# Mutating a minibinder against a bacteriophage protein

The binder covered a surface made mostly of loops on its target, a bacteriophage protein from Enterobacterales. A long stretch near the target's N terminus and a second, proline-containing loop offered hydrophobic side chains and exposed backbone, with several arginines nearby.

Target sequence: MAGNAYLTRMPLGFVGAVTRPRDLTIEPVTLDHTNLFSTYGLLGKYVNDQFVPLVDGDTIDKVKGIFVRPFPITSAPDLAYLGITANQVGDNLKRGYICVKATAGNAATAKKGDPVYVRVTAGTTASPVGSFVLTPDATAENTPQLTNAEVMGPGEADGRIEIAFNI

Starting binder, 74 residues: HHHYHRVDVWVYFEGLWIHLNLWYHEKYPIYYMVEERDKHGRYHYFIVWIHKEGNDLVIWVRDDDKEKKVIIKQ

Computed backbone of the complex, before any changes:
């Protein structure tokens, strides 16, 4: 992301960052260092009182929230890799507004109120299990709708988009 | 490796003076969640984006769907 004085809107931010901090519920959670999220902004579940990624074949009822990127957030090289592997504790968004990455569909043309889907199977490196998609697969069972979430407006060409979750 | 600098400014936004005493990086933007207390003791939370562009320090402050850009000449 290149910032500049010519922007007419605040940059959307980073995947996994909450966007409206006055209106959220975050639960601190223990992570499983042997089963870590690949990145922030993915859906997770509880296993043995730990917050862990979804796995292939999970049903949507196992979703317990979204893995939150802590503030402050920067891409500066000396801070950017103090990521998930350095932490035993994380934050699980139970309710709020958050930037996520749409790994299928077109975030840039999405509209407020559009449905959000979650990938529960048929994952790839580009669209892993636990990620958000804006266009369901032809095999709809791969990408059930996350009915407690909706798009809050157009996102970016790289897939970043603000969603409301359990609002 | 001290590419970080401090800004200490007040920004008026949505009826509240916000005291921004934060680090910024010479090249990369930094996002903060900033807590501020009003005169009644109520807490308000803002997302703040800080990025230096040449000799300007560009600051965005956001509360919900409202935002303000402030440019500070360095």
């Amino acid at each position: 992301m290149a910032g500049n004085a010519y922007l007419t809107r605040m940059p959307l931010g980073f995947v996994g960052a909450v966007t409206r901090p006055r209106d959220l519920t975050i639960e601190p959670v223990t992570l499983d260092h042997t089963n870590l999220f690949s990145t922030y902004g993915l859906l997770g579940k509880y296993v043995n009182d730990q917050f862990v990624p979804l796995v292939d074949g999970d049903t949507i009822d196992k979703v317990k929230g979204i893995f939150v990127r802590p503030f402050p957030i920067t891409s500066a090289p000396d801070l950017a890799y103090l990521g998930i592997t350095a932490n035993q504790v994380g934050d699980n968004l139970k309710r709020g507004y958050i930037c996520v990455k749409a790994t299928a569909g077109n975030a840039a043309t999405a509209k407020k109120g559009d449905p959000v889907y979650v990938r529960v199977t048929a994952g790839t490196t580009a669209s892993p299990v636990g990620s958000f998609v804006l266009t369901p697969d032809a095999t709809a069972e791969n990408t059930p709708q996350l009915t407690n979430a909706e798009v809050m407006g157009p996102g970016e060409a790289d897939g970043r988009i603000e969603i409301a979750f359990n609002i | 490796h001290h590419h970080y600098h401090r800004v200490d400014v007040w920004v008026y936004f949505e009826g509240l003076w916000i005291h921004l005493n934060l680090w910024y990086h010479e090249k990369y933007p930094i996002y903060y969640m900033v807590e501020e207390r009003d005169k009644h003791g109520r807490y308000h939370y803002f997302i703040v984006w800080i990025h230096k562009e040449g000799n300007d320090l560009v600051i965005w402050v956001r509360d919900d769907d409202k935002e303000k850009k402030v440019i500070i000449k360095q």

The binder met this surface with its β-strands and their connecting loops. Every structure here was predicted, and every binding outcome was inferred from those structures rather than measured. A script made each design by mutating the parent sequence, meaning the best binder up to that point. All mutated positions belong to the binder.

## Tyr28Leu and Trp60Thr

Loop residue Tyr28 lay against target Ser75, Ala76 and Pro77, while Trp60 on strand 5 covered target Leu7 through Met10. With both mutated, the predicted interface was far worse than that of the parent sequence. No reliable binding pose emerged. The smaller side chains may have covered too little of the target, though their effects could not be separated.

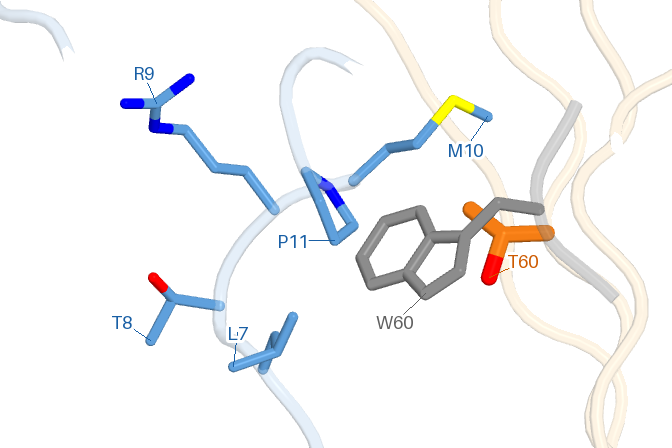
Trp60Thr, with the old side chain in gray, the new one in orange and target Leu7 through Pro11 in blue. Throughout, dashed lines are the polar contacts of just the one model drawn; a bond that most other predictions lack is treated as absent in the text.

## Trp49Ser and Glu53Lys

On strand 4, Trp49 touched target Pro11, and Glu53 touched target Gly3 and Asn4, hydrogen bonding to the latter's backbone. The change was about neutral for predicted binding and was not kept. Ser49 only grazed target Met10, and Lys53 rested on target Tyr6. This edge of the interface seemed tolerant, unless the mutations offset each other.

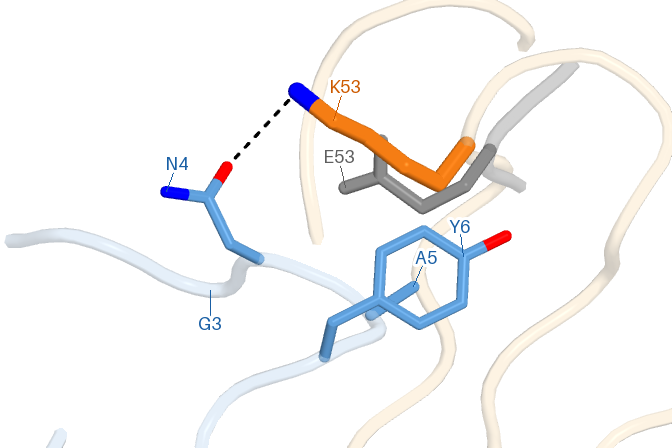
Glu53Lys beside target Gly3, Asn4, Ala5 and Tyr6.

## His51Asn and Arg62Val

His51 on strand 4 touched target Gly3. Arg62 on strand 5 lay against target Met10 and formed a salt bridge with target Glu162, close to the like-charged target Arg20. If tested, this design would be expected to fall far behind the parent sequence. It could not be placed confidently on the target. Valine lacks arginine's reach and charge, a plausible cause, although His51Asn may have contributed.

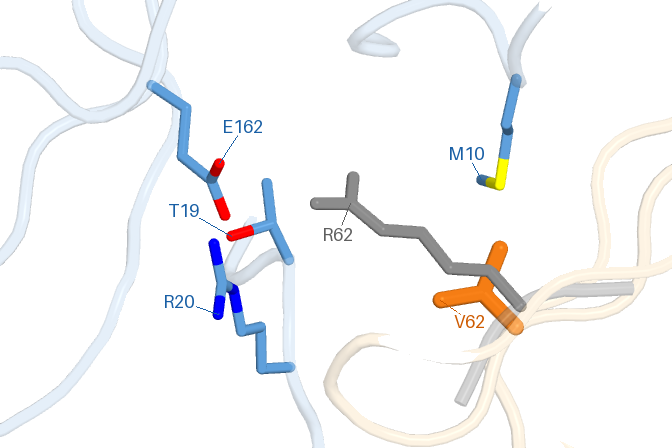
Arg62Val among target Met10, Thr19, Arg20 and Glu162.

## Ile30Met and Glu67Tyr

Ile30 on strand 3 only skimmed target Pro72 through Thr74. Glu67 on strand 6 formed a salt bridge with target Arg9 and a hydrogen bond to the backbone of target Met10. The variant's predicted affinity rose above that of the parent sequence, and both mutations were carried forward.

Met30 settled against target Thr74, while Tyr67 stayed against target Arg9 and Met10 without glutamate's polar bonds. Flexible methionine may have reached the loop more easily than branched isoleucine, but neither mutation was tried alone.

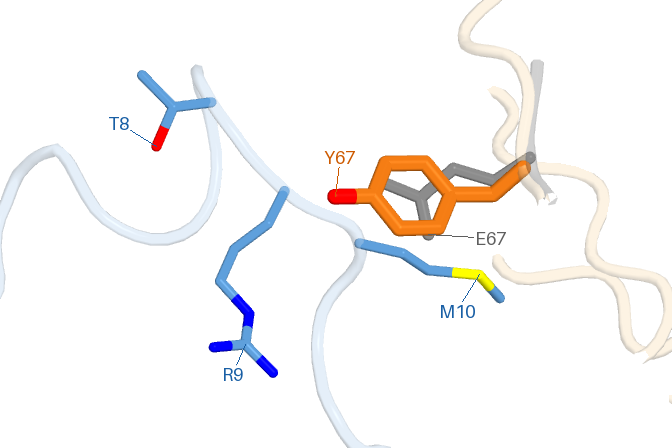
Glu67Tyr beside target Thr8, Arg9 and Met10.

## Met30Gly, Tyr31Phe and Arg62Ala

Met30 touched target Thr74, and Arg62 reached target Met10 and Glu162. Tyr31 sat among target Gly13, Phe14, Ala17 and Phe71, hydrogen bonded to the Leu12 backbone and paired its own backbone with target Ile73. In the model, these mutations left the binder far worse at binding. No dependable pose remained to explain why. Glycine could have loosened strand 3, while the other mutations removed a hydrogen-bonding hydroxyl and a charge.

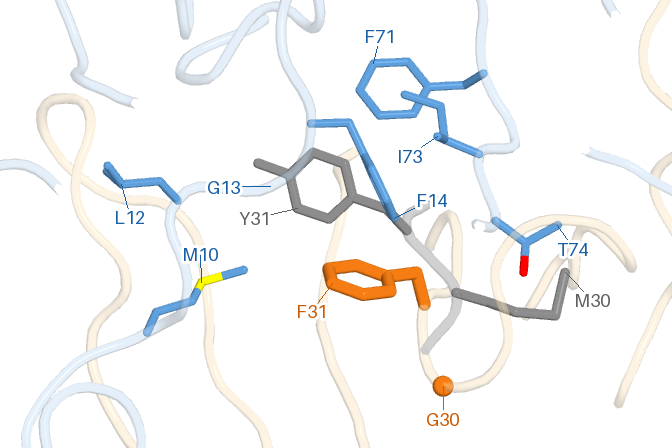
Tyr31Phe and Met30Gly, laid onto the earlier design's pose, near target Leu12, Phe14, Phe71 and Thr74.

## Tyr31Gln and Met33Arg

Tyr31 occupied the site by target Phe14 and Phe71, and Met33, further along strand 3, touched target Pro21 and Phe71. Relative to the parent sequence, computed affinity was raised, and this design became the new parent.

Gln31 retained the backbone pairing with target Ile73, touched both phenylalanines and hydrogen bonded to the backbone of target Phe14. Arg33 kept methionine's partners. An amide may suit exposed loop backbone, and arginine's long stem can pack much as methionine does, but the gain belonged to the pair.

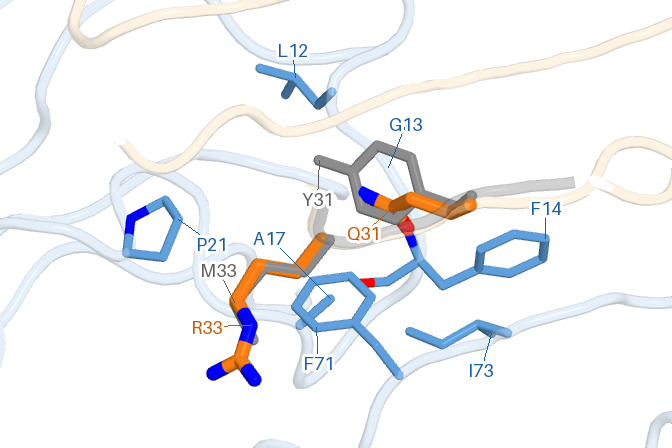
Tyr31Gln and Met33Arg with target Gly13, Phe14, Pro21, Phe71 and Ile73.

## Pro29Ala and Ile47Leu

The backbone of loop residue Pro29 hydrogen bonded to target Thr74, and Ile47 on strand 4 touched target Thr19, Pro21 and Phe71. The modelled interface was worse than that of the parent sequence. Ala29 preserved the hydrogen bond, while Leu47 exchanged target Pro21 for Met10. Leucine's different branching may have fitted less well, or the loop may have lost useful stiffness with its proline.

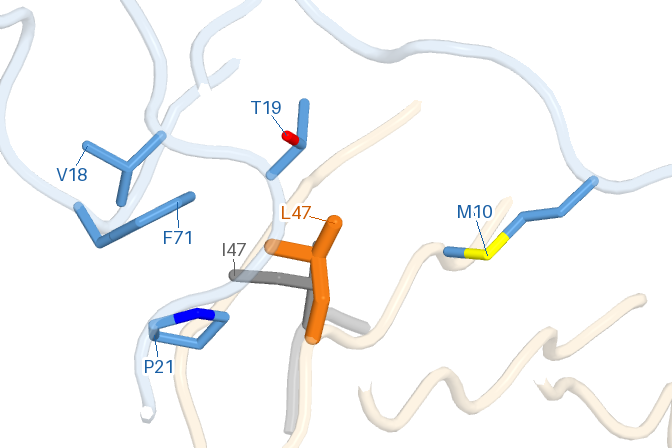
Ile47Leu among target Met10, Thr19, Pro21 and Phe71.

## Tyr45Phe, Arg62Lys and Asp63Gln

Tyr45 on strand 4 touched target Pro21, while Arg62 and loop residue Asp63 formed salt bridges with target Glu162 and Arg22, respectively. The change badly hurt predicted binding.

Phe45 touched target Pro21 and Arg22, Lys62 kept target Met10 and bonded to the Thr19 backbone, and Gln63 scarcely reached Arg22. Both salt bridges disappeared, and binder Asp64 switched from target Arg20 to Arg22. Keeping a positive charge at position 62 was apparently not enough to preserve this polar network.

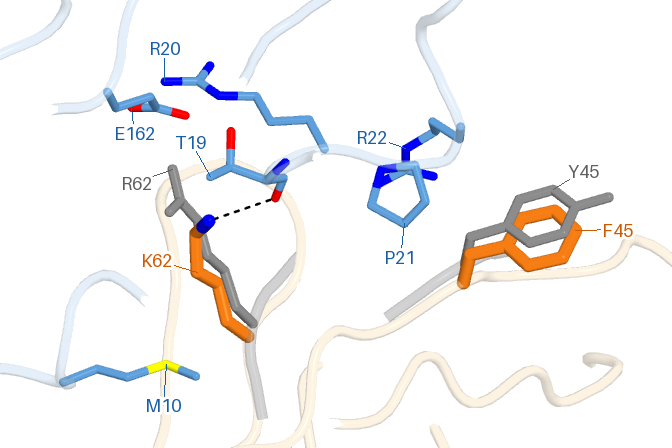
Arg62Lys and Tyr45Phe near target Met10, Thr19 through Arg22, and Glu162.

## Met30Glu and Arg62Val

Met30 rested on target Thr74, and Arg62 spanned target Met10 and Glu162. In a test, this design would be expected to trail the parent sequence by a wide margin. It yielded no trustworthy pose. The same result had followed Arg62Val with a different companion mutation, which pointed toward the lost arginine without clearing Glu30.

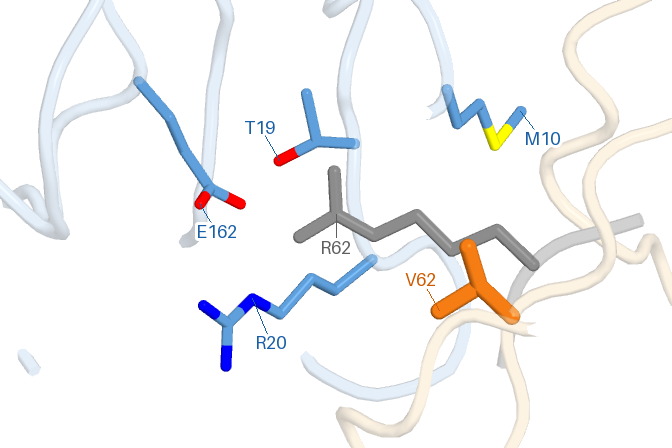
Arg62Val, laid onto the earlier design's pose, with target Met10, Thr19, Arg20 and Glu162.

## Gln31Val, Arg33Asn and Lys69Glu

Gln31 hydrogen bonded to target Phe14 and Ile73, Arg33 lay against target Pro21 and Phe71, and Lys69 on strand 6 brushed target Thr8. The variant's predicted affinity sank far below that of the parent sequence. Its position on the target was too uncertain to assign contacts. The shorter side chains on strand 3 may have fallen short of the patch around target Phe71, and the charge reversal could have added to the loss.

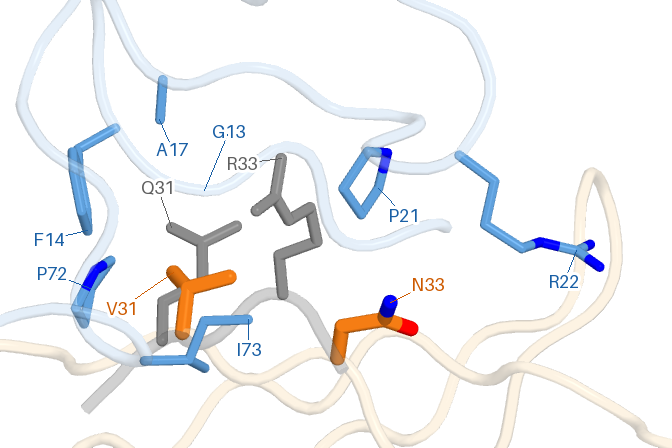
Gln31Val and Arg33Asn near target Phe14, Pro21, Pro72 and Ile73.

## Ile18Val, Glu53Lys and Tyr67Glu

In this parent, neither Ile18 on strand 2 nor Glu53 had a persistent target contact, while Tyr67 touched target Arg9 and Met10. In the model, the mutations appeared to leave the binder better at binding, and all three were carried forward.

Val18 still had no lasting contact, Lys53 met target Ala5, and the restored Glu67 regained its bond to the backbone of target Met10. Binder Asp64 gained a bond to the backbone of target Arg22. These additions perhaps outweighed the loss of Gln31's bond to target Phe14 and Arg62's salt bridge with target Glu162, so neither interaction seemed indispensable.

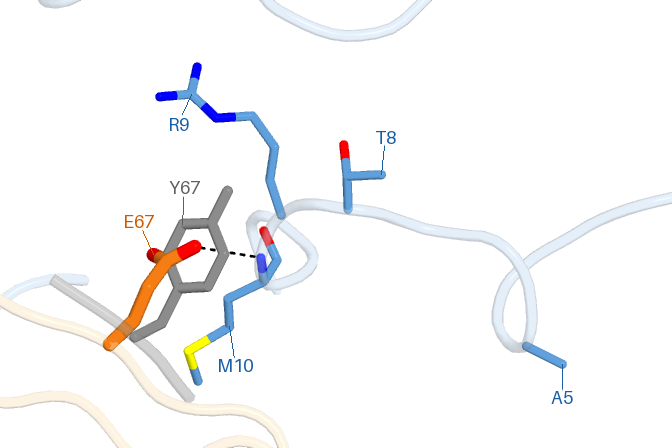
Tyr67Glu with target Ala5, Thr8, Arg9 and Met10.

## Arg33Tyr and Ile47Leu

Both old residues touched target Pro21 and Phe71. Arg33 also bonded to the Pro21 backbone, and Ile47 reached target Met10. Computed affinity was sharply lowered relative to the parent sequence.

Tyr33 bonded instead to the backbone of target Val18, and Leu47 touched target Met10 and Thr19, leaving Pro21 and Phe71. The pose shifted, and binder residues 28 to 30 lost contacts with target Thr74 and Ser75. A rigid ring beside a reshaped side chain may have displaced the binder.

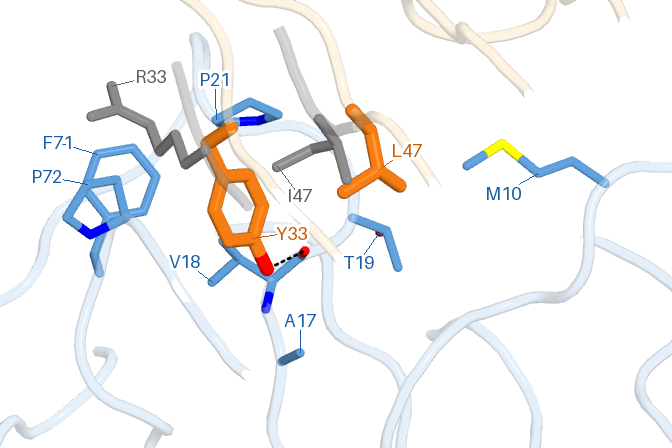
Arg33Tyr and Ile47Leu among target Met10, Val18, Thr19, Pro21 and Phe71.

## Ile47Val and Trp60Phe

Ile47 bridged target Met10, Pro21 and Phe71, and Trp60 lay along target Thr8 through Pro11. The predicted interface was poorer than that of the parent sequence. Val47 no longer reached target Phe71, whereas Phe60 kept tryptophan's partners and added target Leu7. The shorter valine was a plausible cause, although the smaller ring may also have buried less surface.

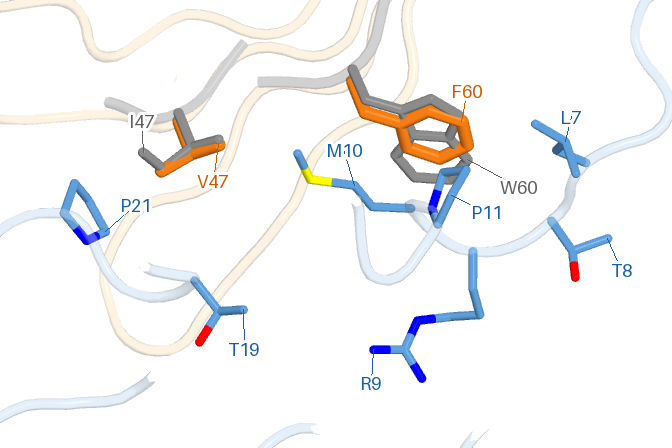
Trp60Phe and Ile47Val with target Leu7 through Pro11, Thr19 and Pro21.

## Gln31Trp, Arg33Met and Lys53Glu

Gln31 touched target Phe14 and Phe71, Arg33 held target Pro21 and Phe71, and Lys53 met target Ala5. The change greatly weakened modelled binding.

Trp31 spread over target Met10 through Phe14, Met33 lacked the bond to the Pro21 backbone, and Glu53 bonded to target Asn4. Binder Trp49 lost target Gly13 and Phe14, suggesting that the bulky new ring competed with it for the same loop.

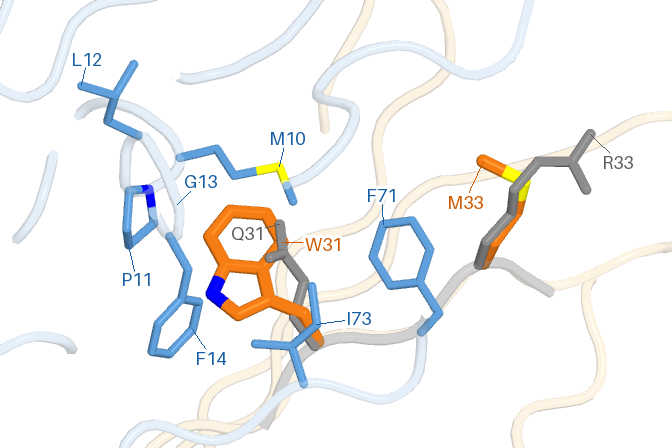
Gln31Trp and Arg33Met near target Met10 through Phe14, Phe71 and Ile73.

## Met30Ile, Gln31Tyr and Lys53Glu

These mutations restored starting residues where Met30 touched target Thr74, Gln31 touched target Phe14 and Phe71, and Lys53 touched target Ala5. If tested, the design would be expected to come out far behind the parent sequence.

Ile30 still met target Thr74, and Tyr31 and Glu53 bonded to the backbones of target Pro11 and Asn4, respectively. Binder Trp49 again lost target Gly13 and Phe14. This fitted crowding by a ring at position 31, although both this design and the previous one also carried Lys53Glu.

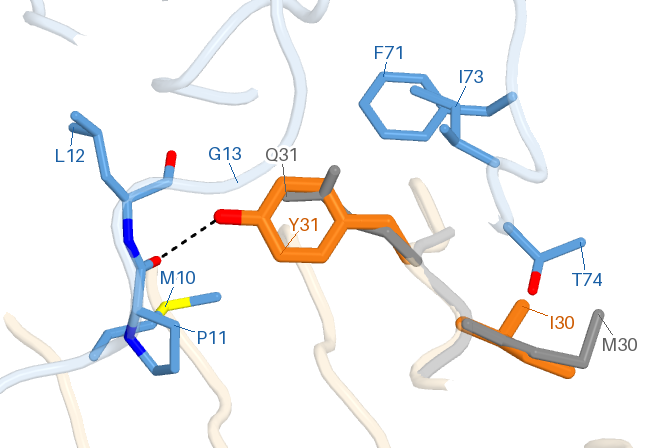
Gln31Tyr and Met30Ile beside target Met10 through Gly13, Phe71, Ile73 and Thr74.

## Ile18Val, Ile30Met, Tyr31Gln, Met33Arg and Glu53Lys together

The best design came from the Ile18Val, Glu53Lys and Tyr67Glu step and differed from the start by these five mutations. Its interface was confidently modelled, and its predicted binding was far better than the starting binder's.

Final sequence: HHHYHRVDVWVYFEGLWVHLNLWYHEKYPMQYRVEERDKHGRYHYFIVWIHKKGNDLVIWVRDDDKEKKVIIKQ

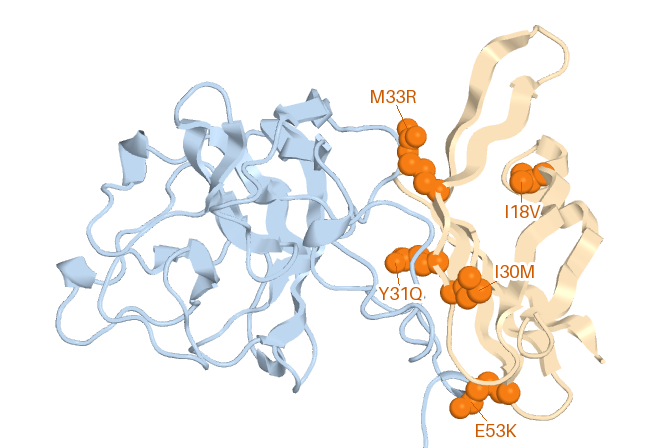
The final complex, with the target in pale blue, the binder in pale orange and side chains that differ from the start as orange spheres.

The predictions favored a binder that joined hydrophobic packing on target Met10, Pro21 and Phe71 with hydrogen bonds to exposed loop backbone. Because mutations always came in groups, each individual preference remained an inference. Strand 3 did best with flexible Met30 on target Thr74, slim, polar Gln31 paired by its backbone with target Ile73, and long Arg33 across target Pro21. Isoleucine at 47 spanned the hydrophobic patch, and the broad ring of Trp60 covered target Thr8 through Pro11. Arg62, Asp64, Glu67 and Lys69 bonded to target backbone, with Lys53 at the edge by target Ala5.

The predictions argued against replacing Arg62, even with lysine, reshaping Ile47, shrinking Trp60, shortening the side chains of strand 3, or exchanging Gln31 or Arg33 for an aromatic ring.